Designing a minibinder against a DUF6922 domain

The surface this binder covers is mostly helical, with aromatic and leucine side chains lying among charged and polar ones. It belongs to a DUF6922 domain-containing protein from a Patescibacteria bacterium. The binder has 79 residues and meets it mainly through its first and fourth helices. All structures and binding outcomes here come from computation, and none has been measured.

Target sequence: MNVVPSKFQPLFPSSNIQNLDIQGDKNYIIQTLLKNSTLDGWKWMLETYSNEDVSAVLKTSRLLTPKDVYFWGLFLHVPQSEILCLNKDLQKTPKTSWVY

Starting binder: SSEEDEKLMERILKFMAKLFGDFEAVMSSPEFIREVRRLIRELESMDISGSERARVFKQLLAFLKRLLRRVEEARRRRQ

Backbone model:
């Protein structure tokens, strides 16, 4: 399916999900669900995207807080040293590689 | 069956949601270790090879095992 299921529209208050592409907008969709979701939204995310895709967003997001990242880092087994919001050396990387 | 897999997935997701909401309180709960061990036992008894959800179930199992080890290490430090 190329679109986010309509039942998840409340999780995306700033977007009409009919206009989101699951592949083209995956970083935005994943970031939204990592930060705030329902159980169904988490289930859908984990079934829809690879661990690599979800981990990449976790590592490069500028909107996730340490609280978000601490749990998901444990869940995804991502070292804290690889996570942007926890590592000052990474924060020197060009902004275009980060997920807003 | 697919229905049984779905119910177990939902139980694990509910457990994750509690942990996400208040990590320290959940990790301190006397019931926490028992529930983690129970979920691990249920996942290990399933034949999850070859299913579309096998990848997600394997990730959940690995997560629960890491979580259990972390809690057991923390308990040892307090003693």
């Amino acid at each position: 399916m190329n679109v986010v299921p309509s039942k998840f529209q409340p999780l995306f208050p700033s977007s009409n999900i009919q206009n989101l592409d699951i592949q083209g907008d995956k970083n935005y969709i994943i970031q939204t669900l990592l930060k705030n979701s329902t159980l169904d939204g988490w289930k859908w995310m984990l079934e829809t995207y690879s661990n690599e895709d979800v981990s990449a967003v976790l590592k490069t997001s500028r909107l996730l807080t340490p609280k978000d990242v601490y749990f998901w880092g444990l869940f995804l087994h991502v070292p804290q040293s690889e996570i942007l919001c926890l590592n000052k050396d990474l924060q020197k990387t060009p902004k275009t590689s980060w997920v807003y | 069956s697919s229905e049984e897999d779905e119910k177990l997935m939902e139980r694990i997701l509910k457990f994750m949601a509690k942990l996400f909401g208040d990590f320290e309180a959940v990790m301190s709960s006397p019931e926490f270790i028992r529930e983690v061990r129970r979920l691990i036992r249920e996942l290990e008894s399933m034949d999850i090879s070859g299913s579309e959800r096998a990848r997600v179930f394997k990730q959940l199992l690995a997560f629960l095992k890491r979580l259990l080890r972390r809690v057991e290490e923390a308990r040892r430090r307090r003693q």

Each round mutates the parent sequence, the best binder so far, and is compared with it. The parent changes only when a variant ranks higher.

Round 1. Binder Phe20 rests on target Trp42 and Phe71, and binder Val56 on target Leu46 and Glu47. What happens with F20Q and V56K together?

Result: The variant ranks far lower, and no reliable complex is predicted. Both mutations put polar groups where hydrophobic packing was, a plausible cause, though their effects cannot be separated.

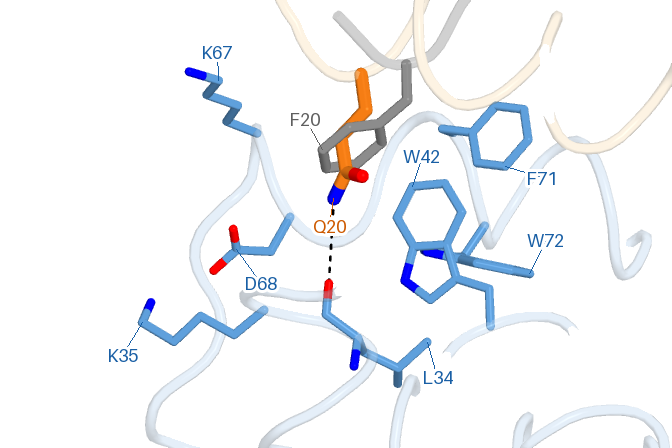
F20Q near target Trp42, Phe71 and Trp72, with the old side chain in gray, the new one in orange and target residues in blue. Throughout, dashed lines are the polar contacts of just the one model drawn; the text follows the consensus of the predictions, so the two can differ.

Round 2. Binder Arg66 hydrogen bonds to the backbone of target Leu74 and Phe75 and lies against His77. How does R66N fare?

Result: Predicted binding is weaker. Asn66 touches and hydrogen bonds to target His77, and binder Leu67 and Arg70 now meet target Leu74. The backbone bonds are gone, however, probably because asparagine is too short to reach.

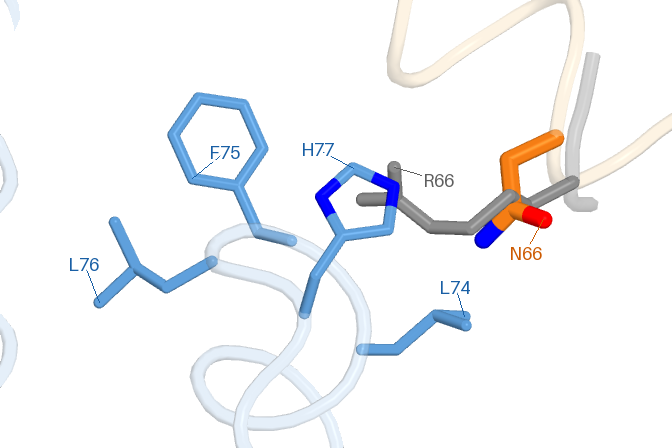
R66N beside target Leu74, Phe75 and His77.

Round 3. Binder Leu19 sits against target Phe71. What does L19R do?

Result: Predicted affinity decreases sharply, and the binder's placement becomes uncertain. Arginine can stack on aromatic rings, but here its charge may be costly to bury.

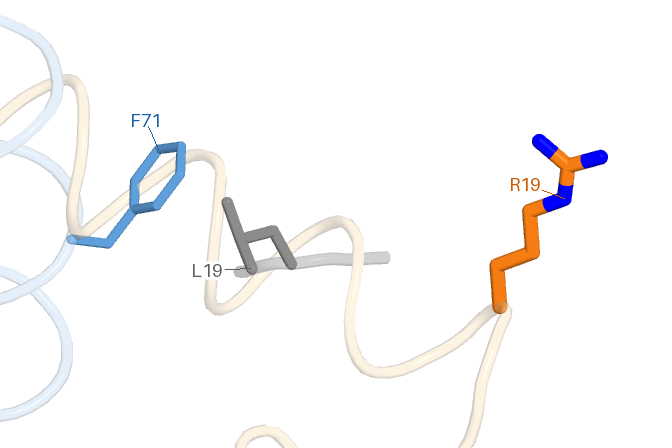
L19R beside target Phe71, with the variant overlaid on the parent's pose.

Round 4. Binder Gln59, in helix 4, hydrogen bonds to target Asn51 and leans on Phe75. What follows from Q59P?

Result: This variant ranks far lower, with no dependable binding mode. Proline cannot supply the side-chain hydrogen bond and probably distorts the helix too.

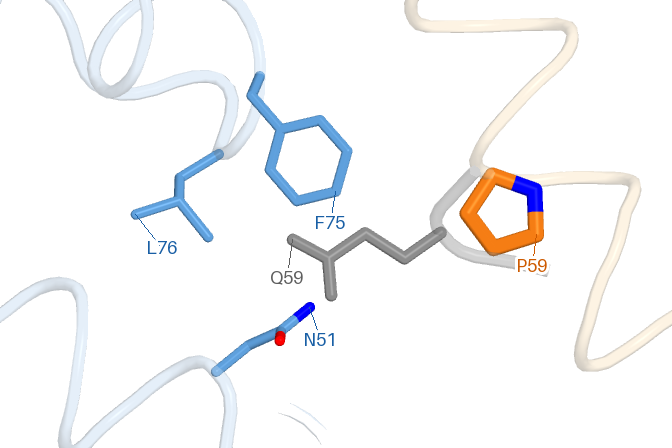
Q59P near target Asn51 and Phe75.

Round 5. Binder Phe63 covers target Leu74 and Phe75, a turn away from Arg66 and its bonds to their backbone. What about F63R with R66P?

Result: Predicted binding is much weaker, and the modelled complex is unreliable. Either a charge on the hydrophobic patch or a proline in the helix could be responsible.

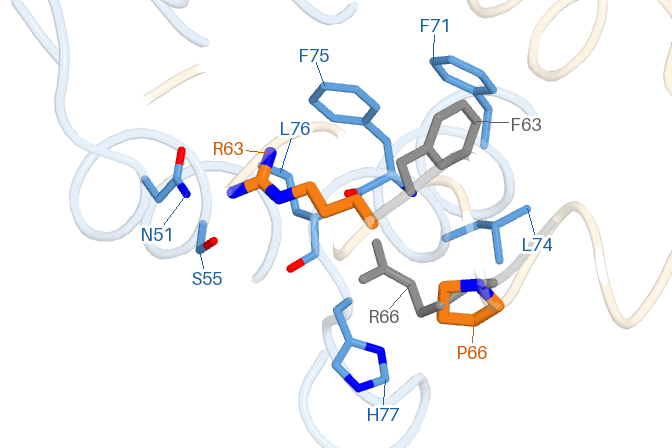
F63R and R66P near target Leu74, Phe75 and His77, overlaid on the parent's pose.

Round 6. How does F63S alone, replacing the ring that covers target Leu74 and Phe75, compare?

Result: It ranks far below the parent, again without a trustworthy placement. This isolates position 63, and suggests that a small polar residue cannot replace the ring's packing.

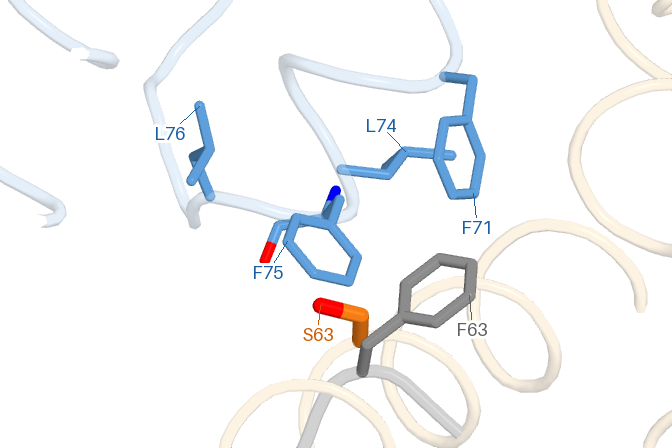
F63S facing target Phe71, Leu74 and Phe75.

Round 7. Binder Arg55 hydrogen bonds to the backbone of target Leu46, while Val56 touches Leu46 and Glu47. What comes of R55T with V56Y?

Result: There is a large decrease in predicted affinity. Thr55 makes no lasting contact, and Tyr56 keeps Leu46 but loses Glu47. Binder Met9 and Met16 leave target Lys43 and Trp42, respectively, although binder Phe20 gains target Trp72 and binder Leu67 gains target Leu74. The missing bond or the bulky tyrosine may shift the binder.

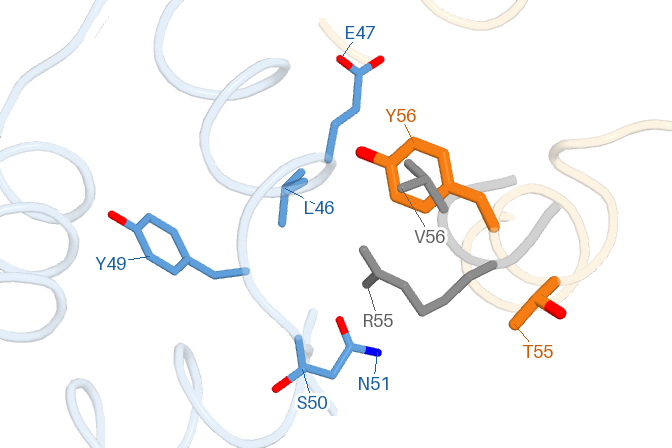
R55T and V56Y near target Leu46, Glu47 and Asn51.

Round 8. Neither binder Phe15, in helix 1, nor binder Met46, in a loop, consistently touches the target. What is the effect of F15L with M46L?

Result: The variant ranks higher and becomes the parent sequence. Both leucines also stay off the target, but binder Phe20 now reaches target Trp72. A subtle change in the binder's own packing is possible, though the contacts do not establish a cause or single out either mutation.

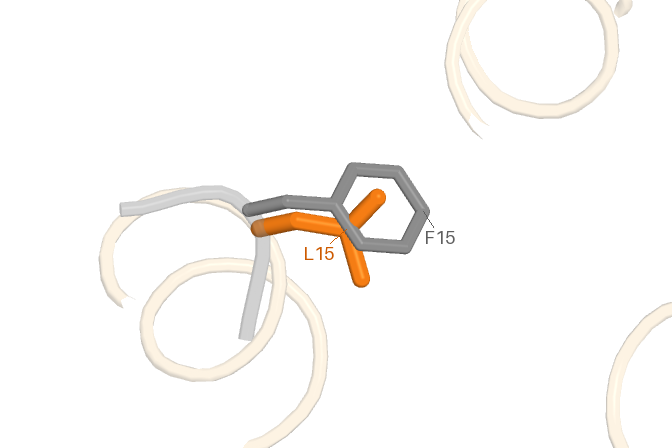
F15L, with no target residue close enough to draw.

Round 9. Binder Leu13 lies on target Leu39 and Lys43, and Phe20 in the new parent contacts target Trp42, Asp68, Phe71 and Trp72. How do L13Q and F20N fare together?

Result: Predicted binding is far weaker, with no well-defined complex. Placing amides at both sites probably strips hydrophobic contact from helix 1, but neither can be blamed alone.

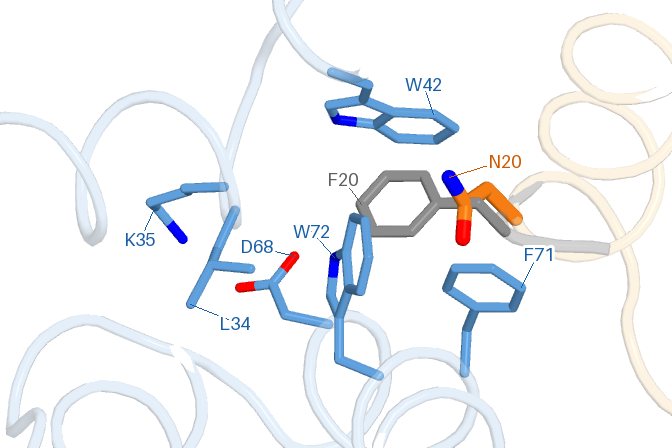
F20N near target Trp42, Asp68, Phe71 and Trp72, overlaid on the parent's pose.

Round 10. What happens when F20K alone replaces the ring lying among target Trp42, Asp68, Phe71 and Trp72?

Result: Predicted affinity is about the same, and the parent keeps Phe20. Lys20 touches the same residues and adds a salt bridge to Asp68. Elsewhere, binder Phe23 picks up target Tyr70, while binder Phe63 loses target Phe71. Lysine's long carbon chain probably stands in for the ring while its tip finds a countercharge, a combination that glutamine and asparagine lack.

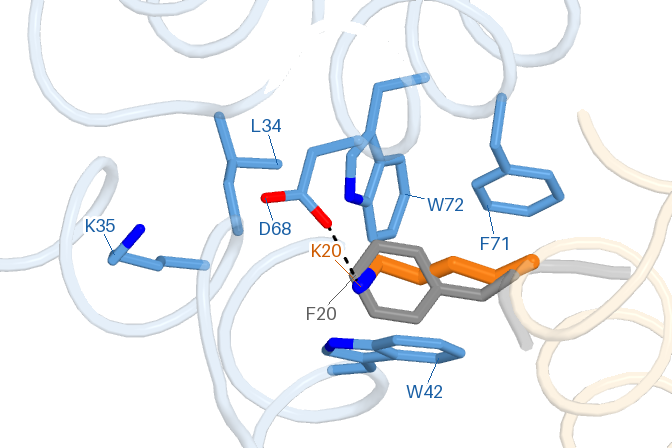
F20K among target Trp42, Asp68, Phe71 and Trp72.

Round 11. Binder Phe63 contacts target Phe71, Leu74 and Phe75 in this parent. What does adding a hydroxyl through F63Y do?

Result: The design ranks far lower. Tyr63 retains Leu74 and Phe75 but loses Phe71, and binder Phe20 loses target Trp72. The hydroxyl may find neither room nor a partner on this nonpolar patch.

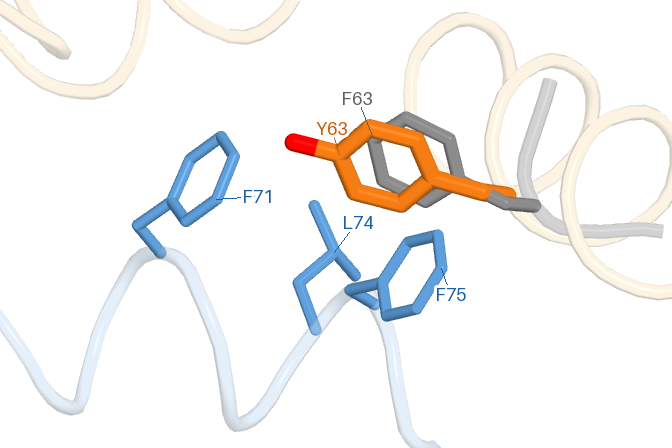
F63Y against target Phe71, Leu74 and Phe75.

Round 12. Binder Arg55 bonds to the backbone of target Leu46, and Gln59 bonds to target Asn51 while touching Phe75. What about R55G with Q59L?

Result: Predicted affinity decreases greatly. Gly55 has no stable contact, and Leu59 touches Asn51 and Phe75 without hydrogen bonding. The lost bonds are a likely cause, and glycine may also loosen the helix.

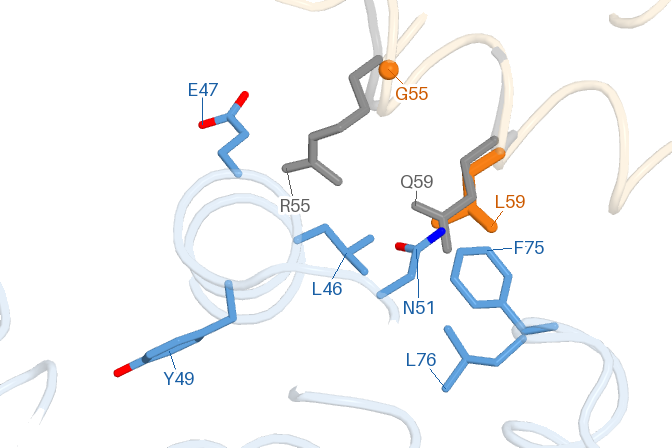
R55G and Q59L near target Leu46, Asn51 and Phe75.

Round 13. Binder Glu52 only grazes target Glu47, close to where Arg55 bonds to the backbone of target Leu46. How do E52K and R55K compare?

Result: The pair ranks lower. Lys52 makes no lasting contact, and Lys55 merely brushes target Tyr49, Ser50 and Asn51. Position 55 keeps its charge but loses the backbone bond, hinting that arginine's reach and shape matter, though E52K may contribute.

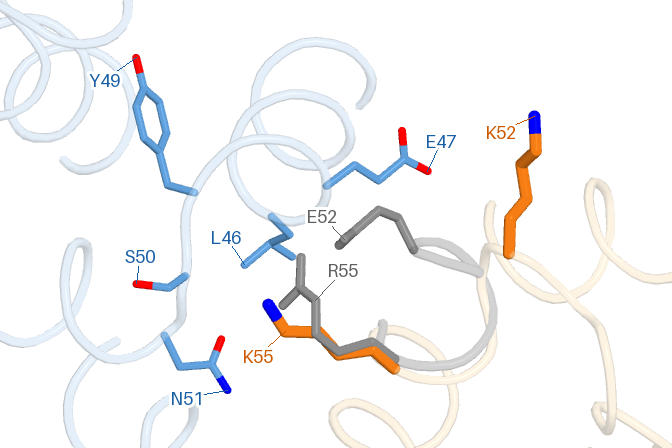
E52K and R55K near target Leu46, Glu47, Tyr49, Ser50 and Asn51.

Round 14. Binder Gln59 engages target Asn51 and Phe75, while Arg70 in this parent only skims target Leu74. What follows from Q59D with R70Y?

Result: Predicted binding is much weaker. Asp59 still hydrogen bonds to Asn51 but no longer lies on Phe75, and Tyr70 holds no consistent target contact. Read with round 12, this suggests that position 59 needs both the bond and the packing, although each round includes a second mutation.

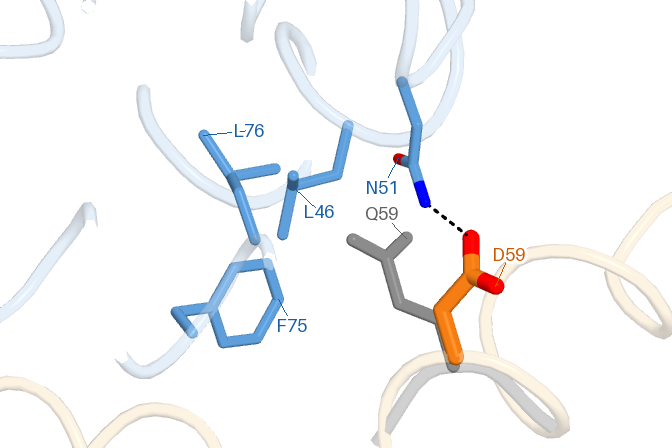
Q59D near target Asn51 and Phe75.

Round 15. Binder Leu60 rests against target Phe75. What does L60M do?

Result: Predicted affinity increases, and this variant becomes the parent sequence. Met60 touches the same Phe75, so no new partner explains the gain. Its flexible, unbranched side chain may fit the ring more closely.

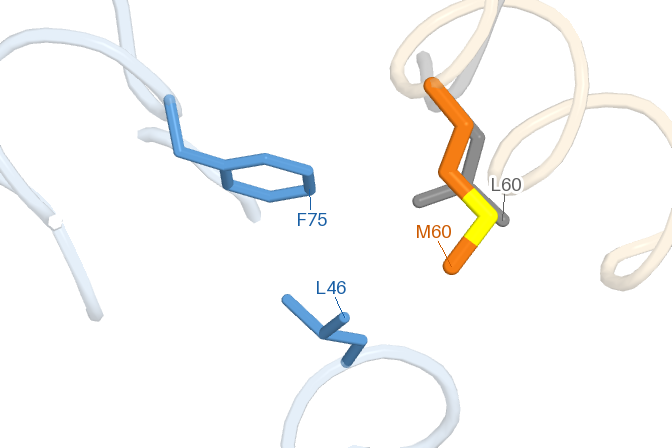
L60M near target Leu46 and Phe75.

Round 16. With Met60 nearby, binder Phe63 still covers target Phe71, Leu74 and Phe75. How does F63Y fare in this setting?

Result: It ranks far lower, and this time no reliable complex emerges. As in round 11, the patch appears to accommodate the hydroxyl poorly.

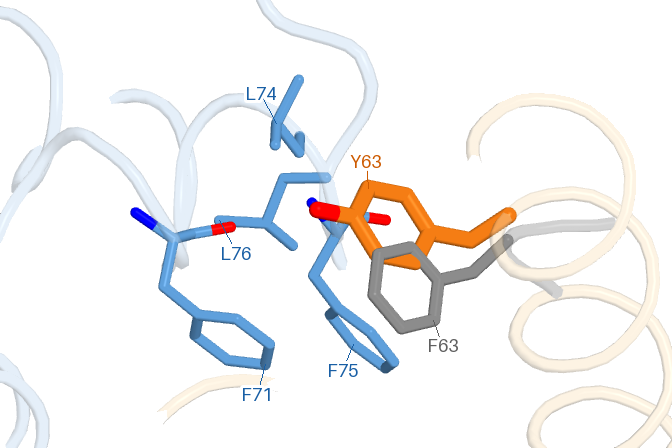
F63Y near target Phe71, Leu74 and Phe75, overlaid on the parent's pose.

The best design overall comes from round 15 and carries F15L, M46L and L60M. It ranks far higher than the starting binder, and its interface is predicted with confidence.

Final binder: SSEEDEKLMERILKLMAKLFGDFEAVMSSPEFIREVRRLIRELESLDISGSERARVFKQMLAFLKRLLRRVEEARRRRQ

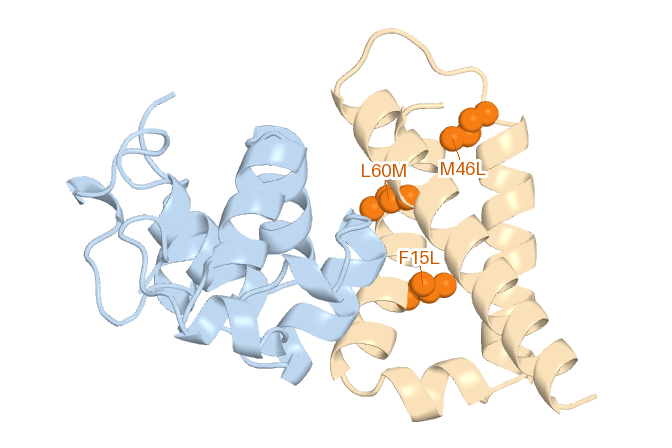
The final complex, with the target in pale blue, the binder in pale orange and the mutated side chains as orange spheres.

For this target, the predictions favor hydrophobic cover over its Trp42, Phe71, Trp72, Leu74 and Phe75. On the binder, that means phenylalanine at 63, leucine rather than arginine at 19, and methionine over leucine at 60. Position 20 accepts phenylalanine or lysine, apparently needing enough carbon to lie along the aromatic rings. Binder Met16 also touches these rings but is never varied. Leucines at 15 and 46, away from the interface, are favored as a pair.

Around that center, the predictions favor long polar side chains on the binder: Arg66 bonding to the backbone of target Leu74 and Phe75, Arg55 to that of target Leu46, and Gln59 bridging target Asn51 and Phe75. The case for Arg55 rests on paired mutations, as does that for keeping binder Leu13 and Val56 against target Leu39 and Leu46, respectively. The changes to avoid are proline within helix 4, shorter side chains at these hydrogen-bonding positions, and polar groups at position 63, even a single added hydroxyl.